# A minibinder against an isocitrate lyase/phosphoenolpyruvate mutase family protein

The target was an isocitrate lyase/phosphoenolpyruvate mutase family protein from Pseudomonadota, possibly a single domain of it. Its binding site centred on a β-strand available for backbone pairing, with helices, loops and further strands around it.

Target sequence: MTSQIYKAQYFRSLHKPSNPLFLYNVWDAGSALAAARAGSKAVATSSWSVAAAQGYADGQQLPFEEMLAVVTRIAKSVKLPVTVNFEGRYAADPEIVGQNVRRLLELRIVGFNFEDQIVDGPGLYGVEDQAARLLAARRSADSTGVPAFINARTGVFLKADQGTAHADLVEEALVREKHMQRPALTAFSFLD

The starting minibinder, 63 residues long: MRLDFEIKAKSQKELVDKALELARKYGGYRATLEQDPVEGNPALNLDKQNGKEIPVKIEVDRN

Predicted complex (target, then binder):
């Protein structure tokens, strides 16, 4: 059993009913070391905080290769499990999503967040399109042998039009959850 | 969701304890503290199964 597989299994075990996991989002090796010294059992990254720490302005996207370099430094700096807020921002095509997931897992991380916000544009992927992307992510992760924690999130409430009734937003969120295949997810949540 | 929450804490441990109590109350499986490395404006995200994330305003008292 590789160290990464063991860390992935441990990371999953931290997500217990009635005993939620607390994570710090970190953006570099220094903040990861600080989280470790504070007694964290795992660390997370945030794409926007990583980009901001690298000097990118609001609305600028950190290139995928630069994000991988930052994640590499974080993963090497601590022995803790690392999960990455990947968001799916780097590719629309499910095949390329799968390739990107493989590259992330080669950095020895143990999980990632995956959102339905459209790359380089407004709005959300349709339910069927997002389900295909998420399935590709799960298949790619499984092919590595790492039991990666895929935390799927929907931005339905963040992208809601002004005046859209709350009940309509709740129904759309439930439709999205229902149509995403359960084996593709480790957990599903809604952004507000 | 229009639930507004505010966490006041005098230490990092107190913040973590209160965040976990809130997550537990709403059935969350994960609470993540996000922080802007430039502006330092912290926010808390709660991930829960079949439910909404709950935006939480954070206020840290640095006495």
């Amino acid at each position: 059993m590789t160290s990464q597989i063991y860390k992935a299994q441990y990371f999953r075990s931290l997500h217990k009913p009635s005993n939620p996991l607390f994570l710090y989002n970190v953006w570099d090796a220094g903040s990861a070391l600080a989280a470790a010294r504070a007694g964290s059992k795992a660390v997370a990254t945030s794409s926007w905080s990583v980009a901001a720490a690298q000097g990118y302005a609001d609305g600028q996207q950190l290139p995928f290769e630069e994000m991988l370099a930052v994640v590499t430094r974080i993963a090497k700096s601590v022995k803790l499990p690392v999960t990455v807020n990947f968001e799916g921002r780097y590719a629309a095509d499910p095949e390329i999503v799968g390739q990107n997931v493989r590259r992330l897992l080669e950095l020895r991380i143990v999980g990632f967040n995956f959102e339905d916000q459209i790359v380089d544009g407004p709005g959300l992927y349709g339910v069927e399109d997002q389900a295909a992307r998420l399935l590709a992510a799960r298949r790619s992760a499984d092919s590595t042998g790492v039991p990666a924690f895929i935390n799927a999130r929907t931005g339905v409430f963040l992208k809601a039009d002004q005046g859209t009734a709350h009940a309509d937003l709740v129904e759309e969120a439930l439709v999205r959850e229902k149509h995403m295949q359960r084996p593709a997810l480790t957990a599903f949540s809604f952004l507000d | 969701m229009r639930l507004d929450f505010e966490i006041k804490a005098k230490s990092q441990k107190e913040l973590v304890d209160k965040a976990l109590e809130l997550a537990r109350k709403y059935g969350g499986y994960r609470a993540t503290l996000e922080q802007d490395p430039v502006e330092g404006n912290p926010a808390l995200n709660l991930d829960k199964q079949n439910g909404k994330e709950i935006p939480v305003k954070i206020e840290v008292d640095r006495n």

All structures and binding outcomes here were computed predictions, and none was measured in an assay.

In the starting model, the binder's second strand paired with target Leu21, Leu23 and Asn25. Its first helix lay across target Pro20, Phe22 and Tyr24, and the loop after the second strand reached target Trp27 and Trp48. Each trial was made on the current lead, the best design up to that point.

## The paired strand and the helix beside it

Trial 1 was R30P+E53D. Binder Arg30, in the second strand, had hydrogen-bonded to target His15 and Asn113 and lain against His15, Leu23 and Asn151. Binder Glu53, in a loop, had touched target Phe190 and Leu191. Predicted binding after these changes was reduced, and the starting design stayed. The variant could not be placed with confidence. Proline lacks both arginine's reach and a backbone NH, so it plausibly suited this strand poorly, though the shorter acid at position 53 may also have mattered.

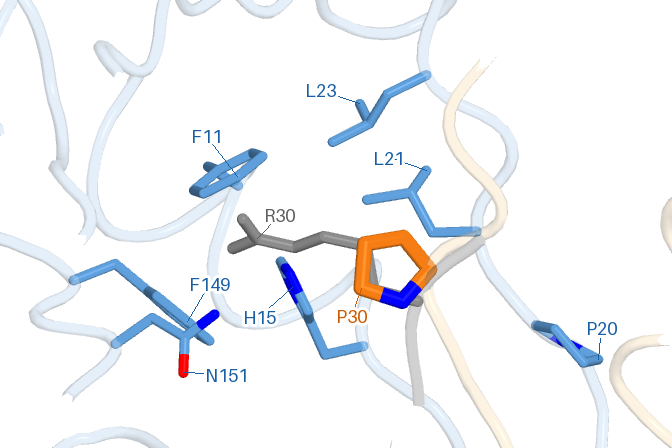
R30P near target His15, Leu23 and Asn151, with the old side chain in gray, the new one in orange and target residues in blue. These views use one predicted model apiece and draw its polar contacts as dashes; the description keeps to bonds found in a majority of the models.

Trial 2 made A19M+A31R. Binder Ala19, in the helix, had touched target Phe22, while binder Ala31 had made backbone hydrogen bonds to target Leu21 and Leu23. The variant and the current lead were predicted to bind about equally, so neither change was kept. Both new residues preserved those contacts, and binder Arg31 also leaned on target Pro20 and Phe22. However, the pose shifted, separating binder Val16 from target Phe22 and breaking the backbone bond from binder Tyr29 to target Leu21. Gains and losses may have cancelled.

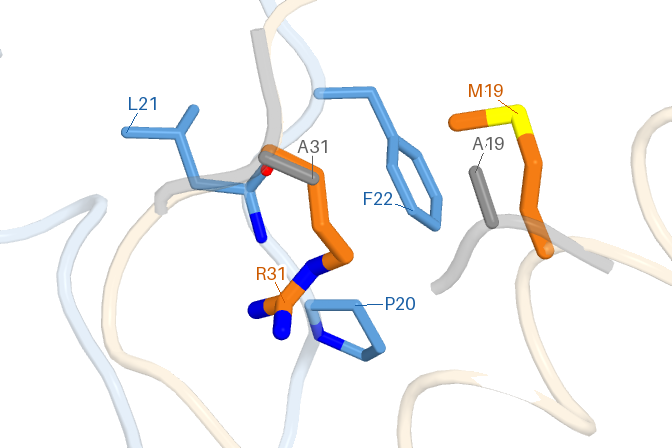
A19M+A31R beside target Pro20, Leu21 and Phe22.

Trial 3, R30K+E53A, replaced the binder arginine bonded to target His15 and Asn113 and the glutamate resting on target Phe190 and Leu191. Against the current lead, the prediction came out worse, and the pair was dropped. No reliable pose emerged. Lysine kept the charge, so perhaps arginine's branched hydrogen-bonding tip was what counted, but trimming binder Glu53 was an equally possible cause.

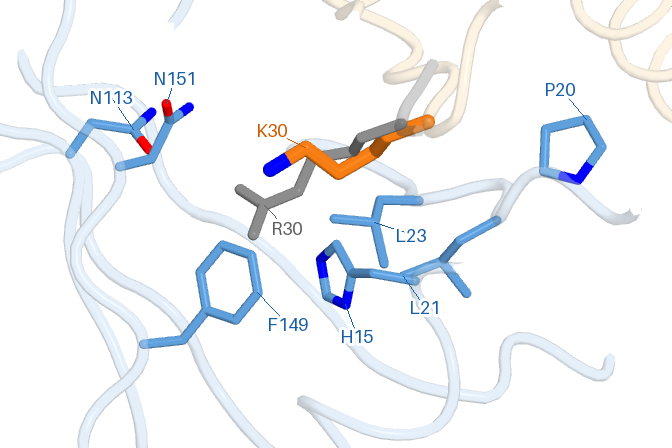
R30K with target His15, Leu23, Asn113 and Asn151.

## The second strand and the loop that follows it

Trial 4 combined M1N+D36N. Binder Met1 had only grazed target Asp192, and binder Asp36 had sat against target Trp48. With these changes predicted binding went up, and the variant became the current lead. Both asparagines kept their predecessors' contacts. Nearby, binder Gln35 gained a backbone hydrogen bond to target Asn25, while binder Pro37 left target Ala52. A neutral amide may have been easier than a carboxylate to hold against an indole ring, although neither change was tested alone.

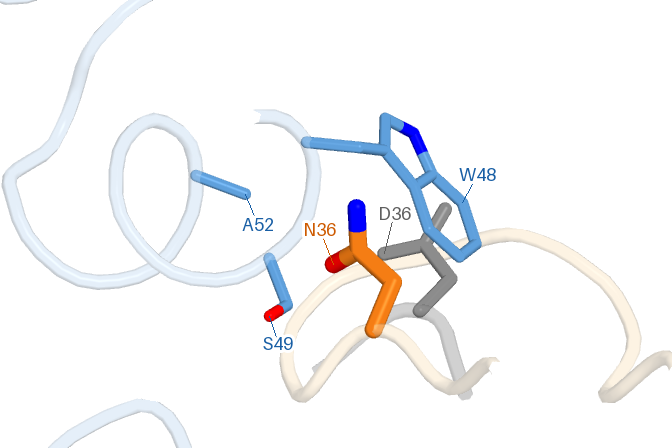
D36N beside target Trp48, Ser49 and Ala52.

Trial 5 was R30P+L33Y. Binder Arg30 had still been bonded to target His15 and Asn113. Binder Leu33 had nestled against target Phe22 and Tyr24, its backbone paired with Leu23 and Asn25. Applied to the current lead, the changes strongly disfavored modelled binding and were discarded. The binder's placement became uncertain. Proline could have distorted the strand, and tyrosine could have crowded the target's aromatic rings.

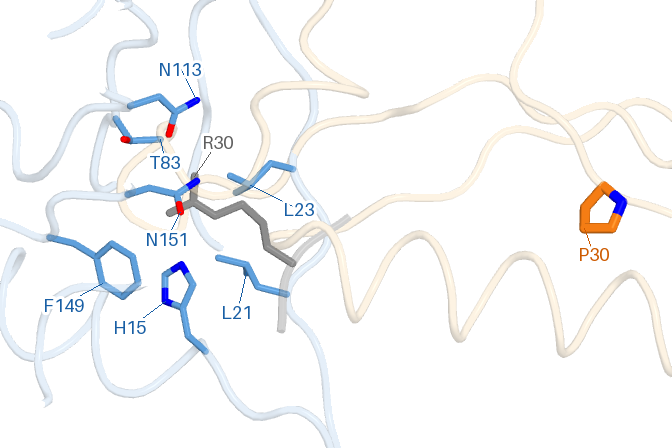
R30P, with the variant laid onto the earlier design's pose, near target His15, Leu23 and Asn113.

Trial 6 made the single change L44W, at a binder loop residue that had merely brushed target Phe22. This raised predicted affinity by a large margin and was carried forward. The pose shifted, and binder Trp44 spread across target Tyr24, Trp27, Ser31, Ala34 and Ala35. Binder Gln12 gained a hydrogen bond to the backbone of target Ala38, while binder Asp47 lost its salt bridge to target Arg153 and its hydrogen bond to Ser189. The small side chains on this target helix probably left room for a broad indole, which could bury enough nonpolar surface to outweigh the polar losses.

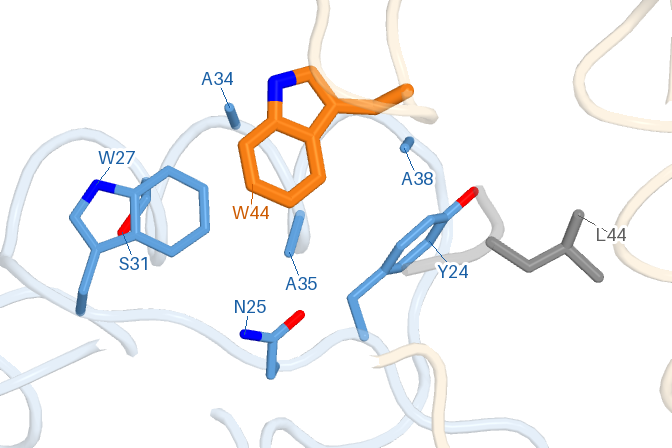
L44W, with the old binder laid onto the new pose, among target Tyr24, Trp27, Ser31, Ala34 and Ala35.

## The helix and the entry to the paired strand

Trial 7 joined Q12W+R30Y. Binder Gln12 had lain against target Tyr24, hydrogen-bonding to it and to the Ala38 backbone, and binder Arg30 had linked target His15 and Asn113. Computed binding was sharply reduced, and the current lead stood. Binder Trp12 covered target Phe22, Tyr24 and Ala38 and kept the backbone bond. Binder Tyr30 touched target Leu21 and Leu23 and bonded to Asn151, but no longer to His15 or Asn113. Losing those bonds was a plausible cause, though this trial could not separate the two changes.

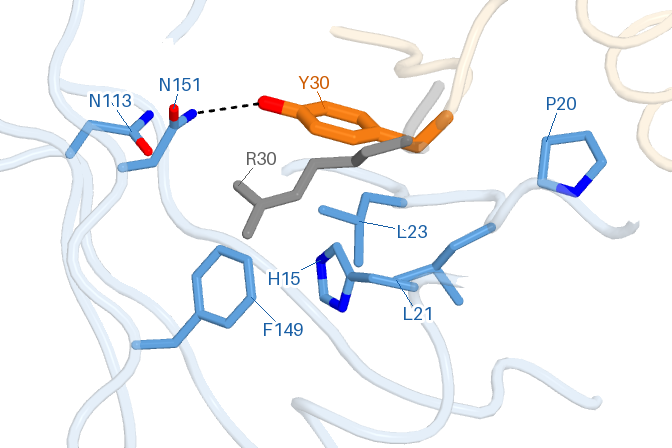
R30Y among target His15, Leu21, Leu23, Asn113 and Asn151.

Trial 8, G28Y, altered the binder glycine just before the second strand, which had skimmed target Lys16, Pro17 and Pro20. The variant was predicted to bind far more weakly than the current lead and was set aside. Binder Tyr28 only grazed target Pro20, and binder Arg2 stopped resting on target Arg153, which hardly explained so large a drop. Glycine may have allowed a backbone turn that tyrosine could not easily adopt.

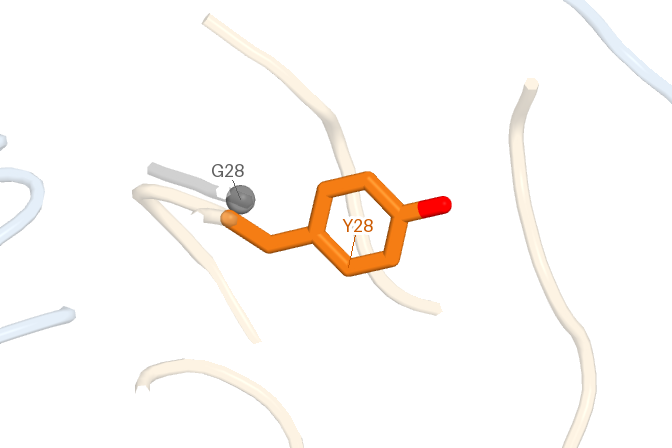
G28Y, with no target residue close enough to be drawn.

Trial 9 was R30K+Q35R. Binder Arg30 had held target His15 and Asn113, and binder Gln35 had touched target Trp27 and made a backbone hydrogen bond to Asn25. Relative to the current lead, the prediction was far worse, and neither change survived. Binder Arg35 kept the glutamine's contacts, whereas Lys30 retained only target Leu23. A salt bridge from binder Asp61 to target Arg153 also disappeared. This again suggested that charge alone was insufficient at position 30, without ruling out a cost from Q35R.

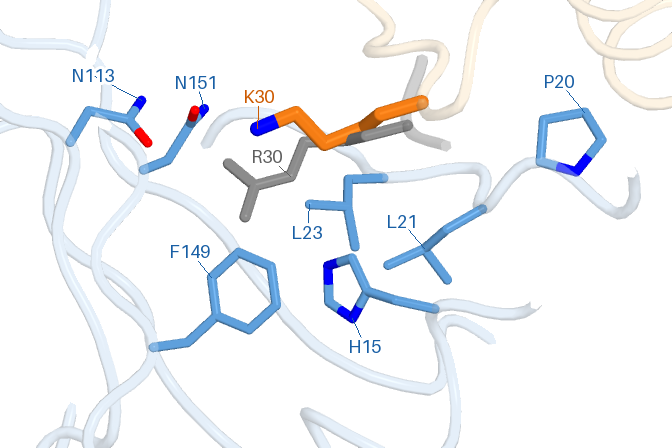
R30K near target His15, Leu23 and Asn113.

Trial 10 made Q12W+G40D. Binder Gln12 had bonded to target Tyr24 and the Ala38 backbone, while binder Gly40 had no lasting partner on the target. Predicted binding went up, and both changes entered the current lead. Binder Trp12 again covered target Phe22, Tyr24 and Ala38, and binder Asp40 made no persistent contact. Binder Gln35 now hydrogen-bonded to target Tyr24, giving up Asn25 and Trp27. Added aromatic packing seemed the likeliest benefit, although Asp40 could have influenced the binder's loop. The result also pointed to R30Y as the probable liability in trial 7.

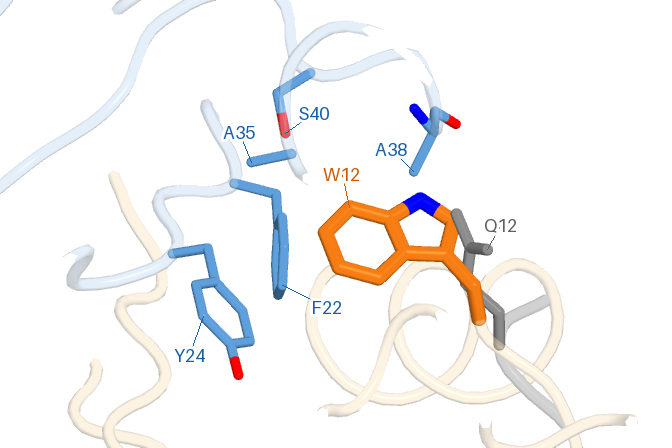
Q12W beside target Phe22, Tyr24 and Ala38.

Trial 11 tested A19M alone, where the binder's alanine had rested on target Phe22. Applied to the current lead, it disfavored predicted binding and was not kept. The methionine reached no new target residue, and binder Arg30 now sat near the like charge of target Arg153. Together with the neutral result of trial 2, this suggested that extra bulk here bought nothing, though the contacts did not clearly explain the loss.

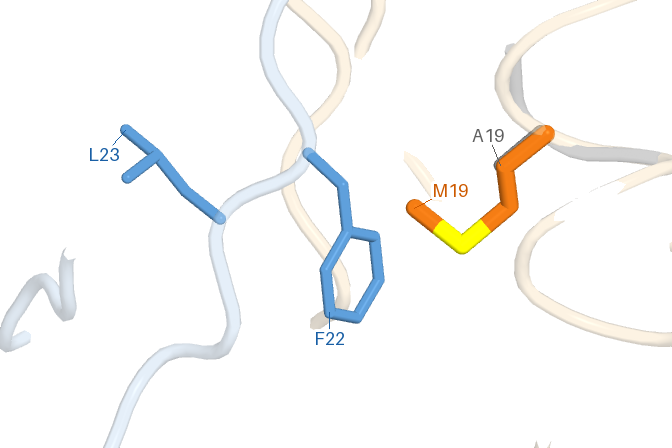
A19M next to target Phe22 and Leu23.

Trial 12 combined R30V+L33S. Binder Arg30 had bonded to target His15 and Asn113 while lying along Leu21, Leu23 and Asn151, and binder Leu33 had sat against target Phe22 and Tyr24. The changes greatly lowered expected affinity and were rejected. There was no trustworthy pose to inspect. Valine generally suits strands, so lost side-chain interactions at either position offered a simpler explanation than backbone strain.

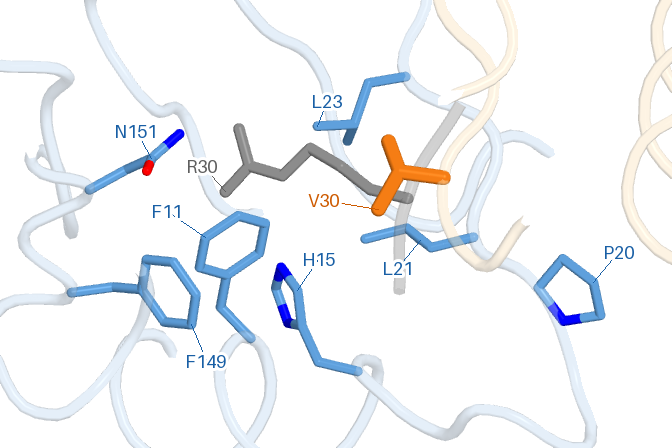
R30V with target His15, Leu21, Leu23 and Asn151.

## The flanks of the interface

Trial 13 was Y29Q+W44L. Binder Tyr29 had touched target His15, Asn151 and Ala187, hydrogen-bonded to Asn151 and paired with the Leu21 backbone. Binder Trp44 had covered target Tyr24, Trp27, Ser31 and Ala34. Modelled binding was much reduced, leaving the current lead in place. Binder Gln29 kept the backbone pairing but traded its other contacts for target Pro17. Binder Leu44 stayed on the same patch without reaching target Trp27. Trial 6 suggested that removing the indole was costly, and losing the tyrosine ring may have added to it.

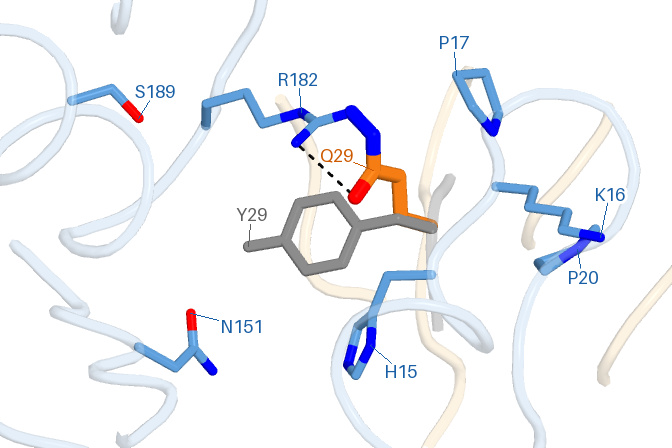
Y29Q among target His15, Pro17 and Asn151.

Trial 14, E59A, removed a carboxylate on the binder's third strand that had formed a salt bridge with target Arg153. The variant and the current lead were predicted to bind about the same, so the glutamate stayed. Binder Ala59 had no stable contact with the target. The bridge appeared dispensable, perhaps because binder Asp61 could pair with the same arginine.

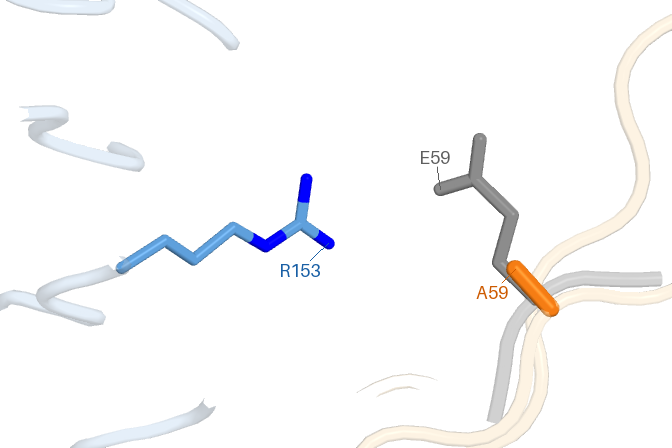
E59A opposite target Arg153.

Trial 15 made A43F, at a binder loop alanine that had tucked against target Tyr24. Predicted binding went down steeply, and the change was dropped. The phenylalanine found no settled contact with the target, and binder Glu39 came close to the similarly charged target Asp58. The ring probably did not fit where the methyl group had, and may have rearranged the loop.

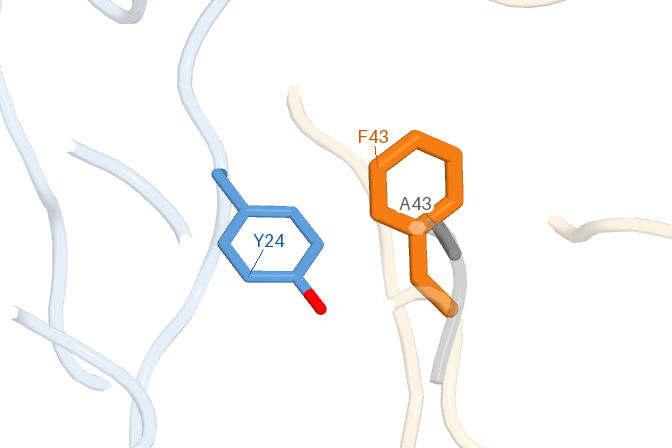
A43F beside target Tyr24.

## The whole interface

The best design was the one from trial 10, carrying M1N+Q12W+D36N+G40D+L44W. It was predicted to bind far better than the starting design, and its interface was modelled with confidence.

Final sequence: NRLDFEIKAKSWKELVDKALELARKYGGYRATLEQNPVEDNPAWNLDKQNGKEIPVKIEVDRN

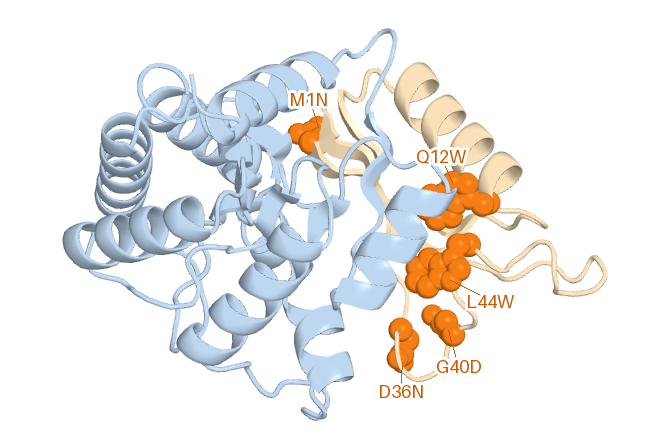
The whole final complex, with the target in pale blue, the binder in pale orange and the side chains that differ from the start as orange spheres.

The predictions favored a binder strand whose residues 29, 31 and 33 paired with the backbone of target Leu21, Leu23 and Asn25. On that strand they favored Arg30, reaching target His15 and Asn113. Every variant that replaced it fared worse, although each carried a second change. The binder's aromatic Tyr29 and aliphatic Leu33 also looked worth keeping, with the same caveat.

Beside the strand, the predictions favored broad aromatic side chains where there was room. The clearest case was binder Trp44, against target Tyr24, Trp27 and the adjoining helix. Binder Trp12 over target Phe22 and Tyr24, and neutral binder Asn36 against target Trp48, each arrived as half of a favorable pair. Binder acids faced target Arg153, but Glu59 could be spared. The predictions argued against proline in the paired strand, against lysine as a substitute for Arg30, and against bulky replacements for binder Ala19, Gly28 and Ala43.